Notebook: substitutions in an antibody Fv against an Xre/MbcA/ParS-like toxin-binding domain

The target is the antitoxin Xre/MbcA/ParS-like toxin-binding domain-containing protein from Gammaproteobacteria.

Target sequence: MIKLPEELKDLSNSYLGESAWNRFVSNLYSCNATTDELCNIGIPKDMAKAIICKVGPVEHSRRWLGTNIPALSNYKPMEILKNYQDGERVIRAVLMRMP

Starting antibody Fv, heavy-chain and light-chain variable domains, each numbered sequentially: VH: EVQLVQSGAEVKKPGASVKVSCKASGYTFTDFFIYWVRQAPGQGLEWIGEIYPGVGKANFNEKFKSRATLTVDTSTSTAYLELSSLRSEDTAVYYCAREDRNSYWGQGTLVTVSS VL: DIQMTQSPSSLSASVGDRVTITCKASQNIFALLAWFQQKPGKAPKGLIYSASNLESGVPSRFSGSGSGTDFTLTISSLQPEDFATYYCQQYIDLDWTFGQGTKVEIK

Co-folded model of the target and the binder:
Amino acid sequence: MIKLPEELKDLSNSYLGESAWNRFVSNLYSCNATTDELCNIGIPKDMAKAIICKVGPVEHSRRWLGTNIPALSNYKPMEILKNYQDGERVIRAVLMRMP
Amino acid sequence: EVQLVQSGAEVKKPGASVKVSCKASGYTFTDFFIYWVRQAPGQGLEWIGEIYPGVGKANFNEKFKSRATLTVDTSTSTAYLELSSLRSEDTAVYYCAREDRNSYWGQGTLVTVSS
Amino acid sequence: DIQMTQSPSSLSASVGDRVTITCKASQNIFALLAWFQQKPGKAPKGLIYSASNLESGVPSRFSGSGSGTDFTLTISSLQPEDFATYYCQQYIDLDWTFGQGTKVEIK
């Protein structure tokens, strides 16, 4: 795992912690998410639910994962999760900040 | 029932600061973001920032980052927006909101900045 | 910044009309778009999130569609209580931006 890029450190530091994350995920009840496709590419189940509930159906979510995202300093979400230390907390932070 | 009740209207001179309160009731205050949005007279909506009361961490629109402070008092379930170095263009109605699958907004606080 | 441009700026319609409001993003925002309603003298109210999902308690005559850069809010049969200004809002970026608003007036 490579060190997190400097551009993402502010977002990483904005992460609210495990307890807040678990409450956020538990409040996604309205999302009838089928998480299997995202889990099959290595996304944790709780994160897969959050991505599908916030970004959209699995096809939109897969595209989002592979696209340079402005909120992520134009990094790809999947690149962040695979390649960088603290990548999971960066993605959790951005998902929690979506309304 | 969820309610957000804001402090009353303020009149300020340029260069001053204002602190707007937002008292929450009817839900667990620490579990949801509080958002702050403003609306200048006859204009659209502008996002200021957000705070998560359970941790006390705030995020800001870059436009306001140098002048805005967001705080909470969990013992009174109250969120605060402080905006410093006020200018006439800061004249607006300031709203707090809890926006998730449900939409709860305060009644708004008019802040007027004039000489 | 991601600019959100609404069309039209205002419109007049009769009760029962189908009303369509559009919102165009300056770049791809996927479906990360919300719609808000604001009646005169009142706070905004969230209507739609994720481009097409109705918020709780929103009447079924409201619907949203679109993805990418072009989005539409539709009111299938305009009611007197729908007299309001409507705003779109993107949240793909951390610096959220709103459209300039569309004022709906009833004849």

Nothing here was measured in a binding experiment; the structures and the effects described alike are computed by a structure prediction model.

Step 1 makes the light-chain substitution L94Y, and the verdict is destabilizing for predicted binding. The starting design stays the incumbent. Light-chain L94 sits in CDR-L3, where its nonpolar side chain rests against target A71 and R97. In its place, light-chain Y94 keeps R97 but trades A71 for target L11. Heavy-chain F33 picks up target M96 and R97, yet the prediction still falls. The larger, more polar tyrosine probably suits this spot less well than the compact leucine.

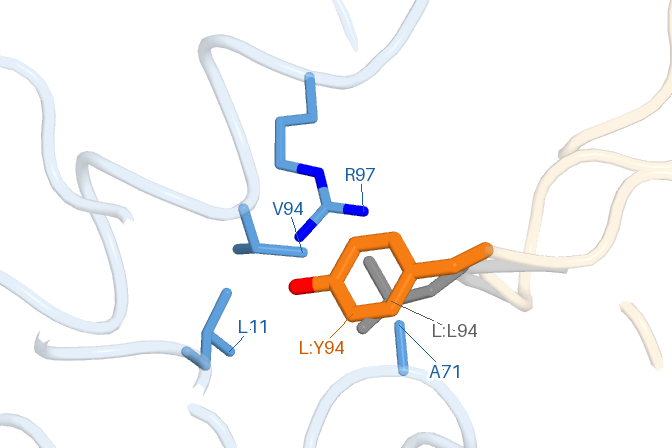
Close-up of light-chain L94Y, with the old side chain in gray, the new one in orange and target residues L11, A71, V94 and R97 in blue. Only one of the repeated predictions is pictured each time, with dashes for its possible hydrogen bonds; only those that persist from model to model count as bonds in the text.

Step 2 makes the heavy-chain substitution E50Y. Carrying it, the binder is predicted to bind far worse than the incumbent, so E50 is kept. This CDR-H2 glutamate forms a salt bridge with target R97, pairing negative charge with positive. With tyrosine there, the model finds no placement of the binder it can trust, so no replacement contacts can be read. Tyrosine's bulk is a likely problem, and the loss of the charge pair may add to it.

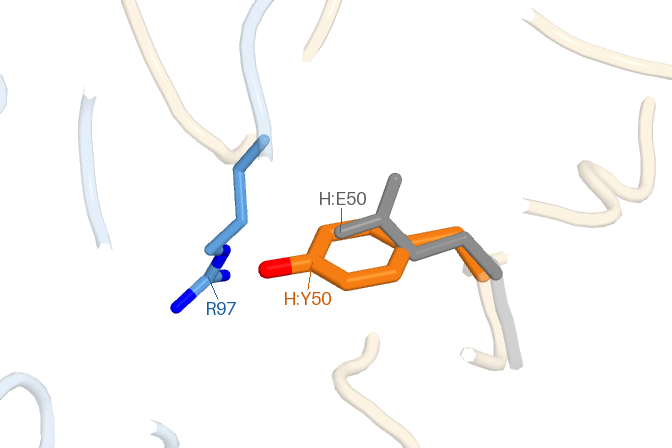
Close-up of heavy-chain E50Y, with the variant laid onto the earlier design's pose and target residue R97 drawn.

Step 3 returns to light-chain position 94 with the substitution L94M, which is predicted to disfavor binding to the target. The incumbent is unchanged. Light-chain M94 still lies against target A71 and R97, and its backbone adds a hydrogen bond to R97. Nearby, light-chain S50 gains a hydrogen bond to the backbone of target K54, while light-chain D93 lets go of P70. Methionine is nonpolar like leucine, and these contacts do not account for the drop.

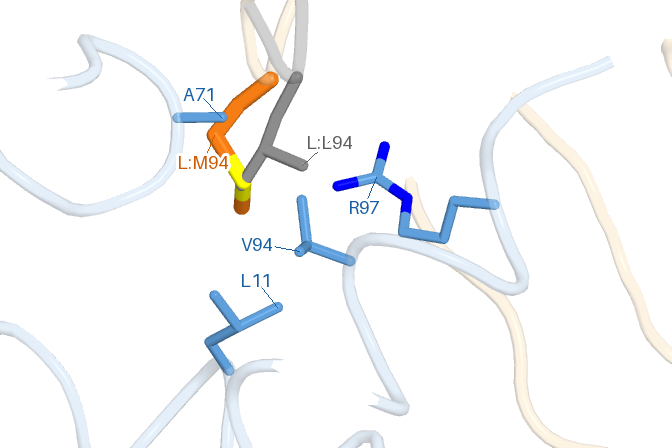
Close-up of light-chain L94M, with target residues L11, A71, V94 and R97.

Step 4 makes the light-chain substitution A31R, and the verdict is stabilizing for predicted binding. The design with R31 becomes the incumbent. Light-chain A31, in CDR-L1, is a small residue with only a glancing contact to target V55. Light-chain R31 lies against target P57 and H60 instead. The likely gain is one of size: a longer side chain reaches a part of the target that alanine leaves almost uncovered.

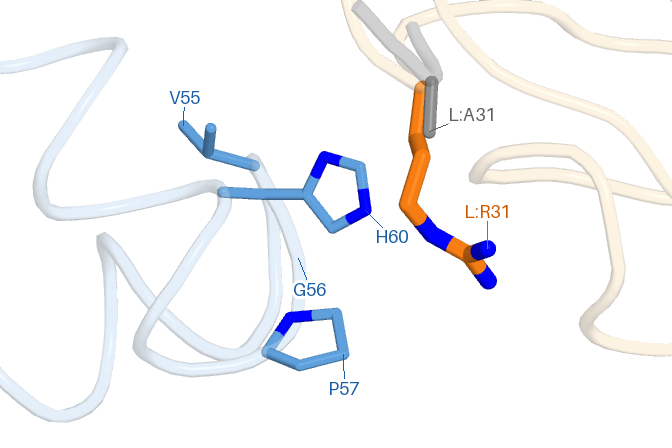
Close-up of light-chain A31R, with target residues V55, G56, P57 and H60.

Step 5 makes the light-chain substitution L94N. Carrying it, the binder is predicted to bind worse than the incumbent, and L94 is retained. Light-chain N94 still touches target A71, and its side chain forms hydrogen bonds to the A71 backbone and to R97. The heavy chain gains too: F33 and E50 both lie against R97, and Y35 bonds to the R97 backbone. The added polar contacts do not rescue the prediction, perhaps because asparagine gives up leucine's nonpolar surface.

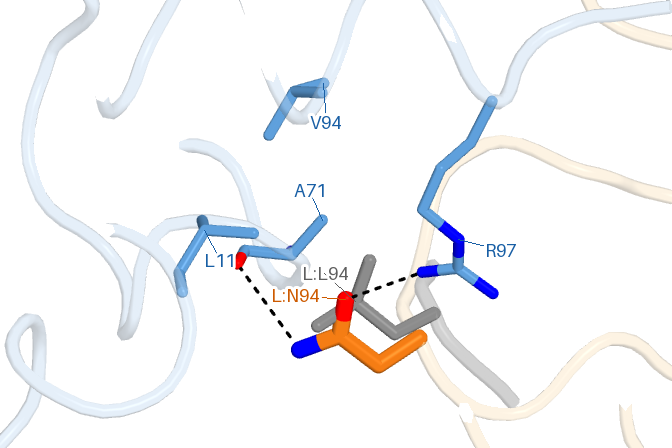
Close-up of light-chain L94N, with target residues L11, A71, V94 and R97.

Step 6 makes the light-chain substitution S50P, which is expected to have a neutral influence on binding to the target. It is not carried forward. In the incumbent, light-chain S50, in CDR-L2, hydrogen-bonds to the backbone of target K54. Proline's side chain cannot make such a bond, and P50 only grazes target C53 and K54. Light-chain Y49 meanwhile comes to rest on target P99. The serine's hydrogen bond therefore seems to contribute little to the prediction, or its loss is offset nearby.

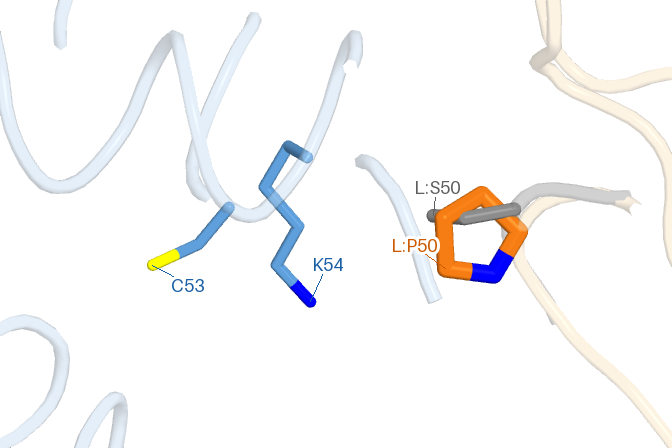
Close-up of light-chain S50P, with target residues C53 and K54.

Step 7 makes the heavy-chain substitution K57E, and the verdict is destabilizing for predicted binding. K57 stays in the incumbent. This CDR-H2 lysine hydrogen-bonds to the backbone of target N13 and Y15 while lying against S14 and L16. Heavy-chain E57 keeps the touch on S14 and L16 but makes neither hydrogen bond. The reversal from positive to negative charge, with those bonds gone, is the probable reason.

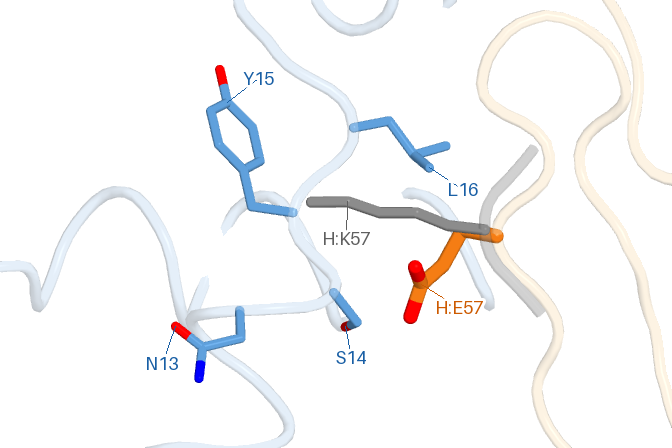
Close-up of heavy-chain K57E, with target residues N13, S14, Y15 and L16.

Step 8 makes the light-chain substitution F30I. Carrying it, the binder is predicted to bind better than the incumbent, and I30 joins R31 in the new one. Light-chain F30, in CDR-L1, lies across target R63, W64, T67 and I69; light-chain I30 keeps only W64 and T67. Elsewhere, heavy-chain F33 gains target M96, and light-chain L32 moves from M98 to V55, while heavy-chain D31 no longer rests against R23. The smaller isoleucine may simply fit better here, but the contacts alone do not explain the improvement.

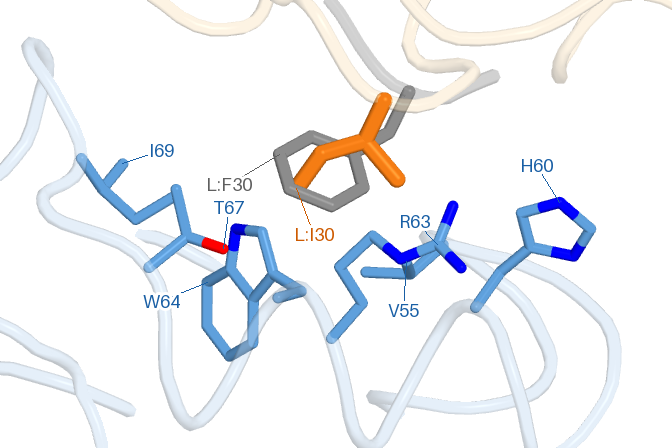
Close-up of light-chain F30I, with target residues V55, H60, R63, W64, T67 and I69.

Step 9 makes the light-chain substitution I92V, which is predicted to have a neutral influence on binding to the target. The incumbent keeps I92. This CDR-L3 isoleucine lies against target I69 and P70, and its backbone hydrogen-bonds with the backbone of A71. Light-chain V92 preserves all of this, and heavy-chain R101 gains a hydrogen bond to target S30. Valine is only slightly smaller and just as nonpolar, which plausibly explains why so little changes.

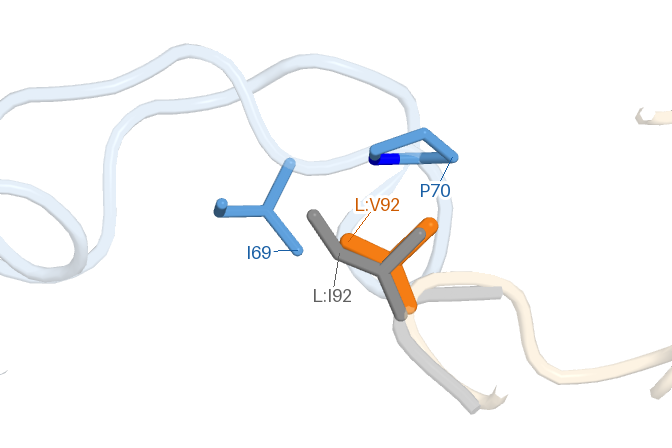
Close-up of light-chain I92V, with target residues I69 and P70.

Step 10 makes the light-chain substitution R31F, and the verdict is stabilizing for predicted binding. F31 replaces R31 in the incumbent, beside I30. Light-chain R31 lies against target V55, P57 and H60; light-chain F31 keeps V55 and H60 and exchanges P57 for R63. Around it, light-chain S50 shifts its hydrogen bonding from the K54 backbone to the V55 backbone and H60, and heavy-chain D31 gains a hydrogen bond to N27. An aromatic side chain probably suits the surface formed by V55 and H60 better than a charged one.

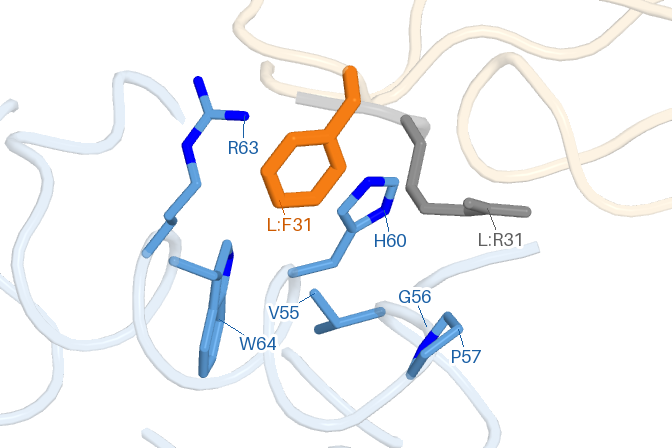
Close-up of light-chain R31F, with target residues V55, G56, P57, H60, R63 and W64.

Step 11 makes the heavy-chain substitution D31L. Carrying it, the binder is predicted to bind worse than the incumbent, which keeps D31. This CDR-H1 aspartate forms a salt bridge with target R23 and a hydrogen bond to N27. Heavy-chain L31 still lies against both residues but can offer neither interaction, and heavy-chain R101 also loses its contact with target Y29. The missing negative charge opposite R23 is the likely cause.

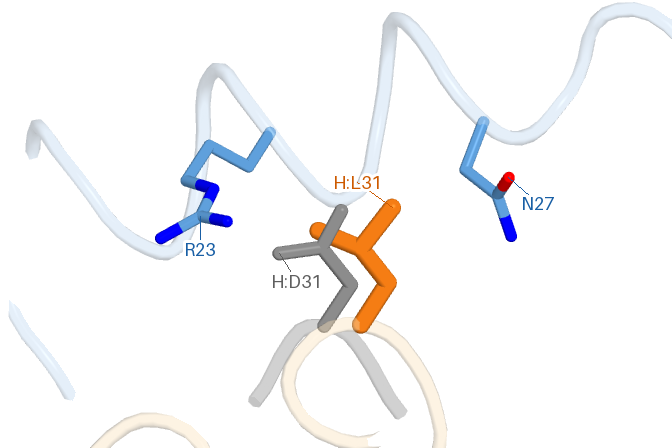
Close-up of heavy-chain D31L, with target residues R23 and N27.

Step 12 returns to heavy-chain position 50 with the substitution E50N, which is predicted to have a neutral influence on binding to the target. E50 stays in the incumbent. Heavy-chain N50 gives up the salt bridge with target R97 and settles into no lasting contact of its own. Heavy-chain N59 now hydrogen-bonds to R97, heavy-chain D31 touches N27 and light-chain L32 touches M98, while heavy-chain R101 leaves Y29. The new bond from N59 may make up for the lost charge pair; asparagine also avoids tyrosine's bulk.

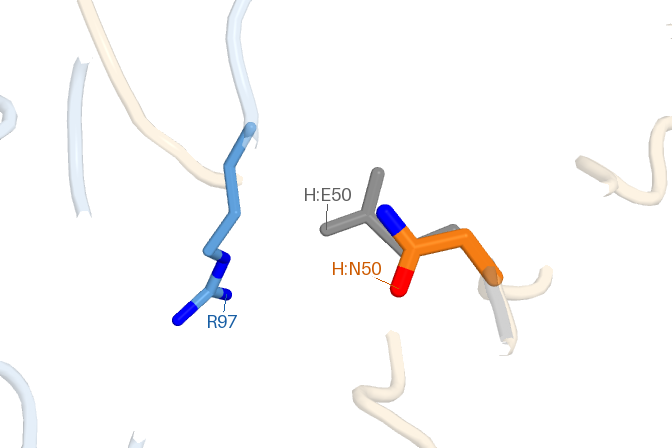
Close-up of heavy-chain E50N, with target residue R97.

Step 13 makes the heavy-chain substitution E99W, and the verdict is destabilizing for predicted binding. E99 is kept. This CDR-H3 residue lies against target P99 both before and after the change, and heavy-chain Y35 even gains a hydrogen bond to the R97 backbone. The listed contacts give no reason for the decline, though the much larger tryptophan may be hard to accommodate.

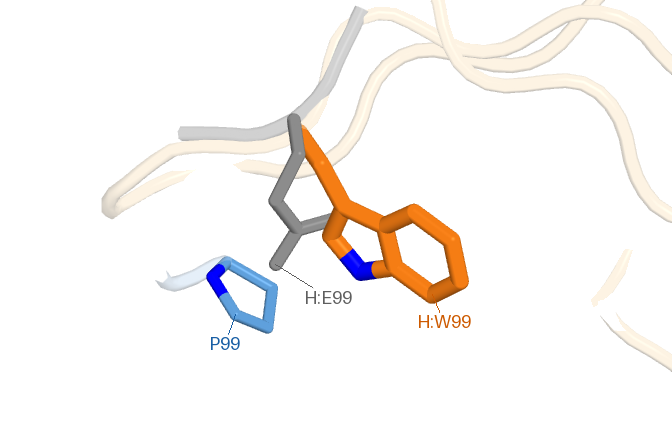
Close-up of heavy-chain E99W, with target residue P99.

Step 14 makes the light-chain substitution S50K. Carrying it, the binder is predicted to bind about as well as the incumbent, and S50 remains. Light-chain S50 hydrogen-bonds to the backbone of target V55 and to H60. Light-chain K50 instead bonds to the C53 backbone and lies against V55, while light-chain I2 gains P70 and L32 gains M98. One set of modest contacts appears to stand in for another.

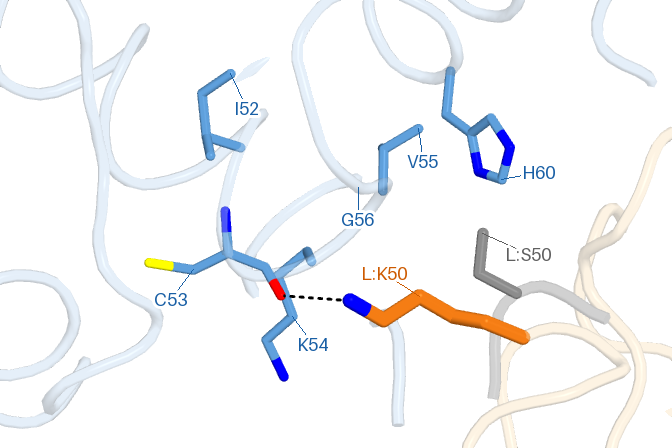
Close-up of light-chain S50K, with target residues I52, C53, K54, V55, G56 and H60.

Step 15 makes the light-chain substitution I92F, which is predicted to disfavor binding to the target strongly. It is not carried forward. Light-chain F92 still lies against target I69 and P70, but the backbone hydrogen bonding with A71 disappears and light-chain D93 loses P70. The larger aromatic ring is probably too big here, disturbing the loop around it.

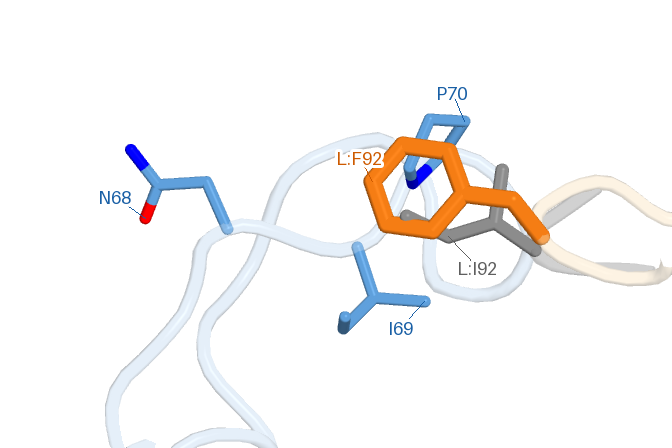
Close-up of light-chain I92F, with target residues N68, I69 and P70.

The best design is therefore the one from step 10, which differs from the start by light-chain F30I and A31F and is predicted to bind far better than it.

Final antibody Fv, heavy-chain and light-chain variable domains: VH: EVQLVQSGAEVKKPGASVKVSCKASGYTFTDFFIYWVRQAPGQGLEWIGEIYPGVGKANFNEKFKSRATLTVDTSTSTAYLELSSLRSEDTAVYYCAREDRNSYWGQGTLVTVSS VL: DIQMTQSPSSLSASVGDRVTITCKASQNIIFLLAWFQQKPGKAPKGLIYSASNLESGVPSRFSGSGSGTDFTLTISSLQPEDFATYYCQQYIDLDWTFGQGTKVEIK

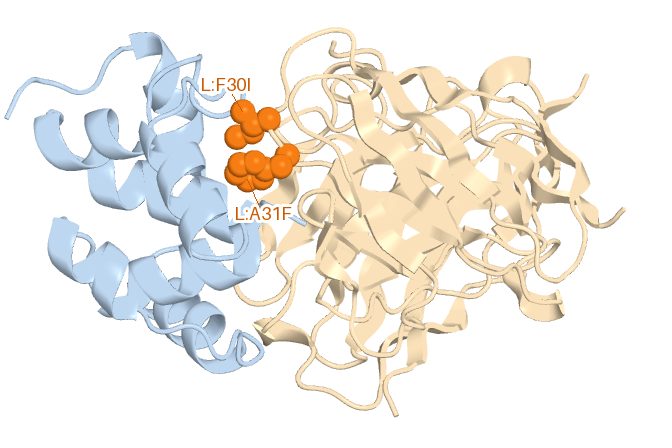
The whole final complex, with the target in pale blue, the binder in pale orange and the side chains that differ from the start as orange spheres.

What the predictions favor for this target is a binder that matches each patch in size and charge. In CDR-L1, light-chain position 31 favors a side chain large enough to reach target V55 and H60, with aromatic phenylalanine ahead of arginine and arginine ahead of alanine. Its neighbor at position 30 favors isoleucine over phenylalanine, for reasons the contacts leave open. In CDR-L3, position 92 wants a mid-sized nonpolar residue against I69 and P70: isoleucine or valine, not phenylalanine. Position 94 favors leucine over tyrosine, methionine and asparagine, even where the replacements add hydrogen bonds.

On the heavy chain, a negative charge at position 31 suits target R23, and a lysine at position 57 suits the backbone of the N13 to Y15 stretch. Position 50 is less clear: asparagine is predicted to match glutamate, so the charge facing R97 looks dispensable in the later design, but tyrosine is best avoided. Tryptophan at position 99 is also disfavored. Light-chain position 50 appears permissive, with serine, proline and lysine predicted about equal. Other contacts, such as heavy-chain Y52 on L16 and A20 or light-chain W96 on P99, are never varied, so their importance remains untested.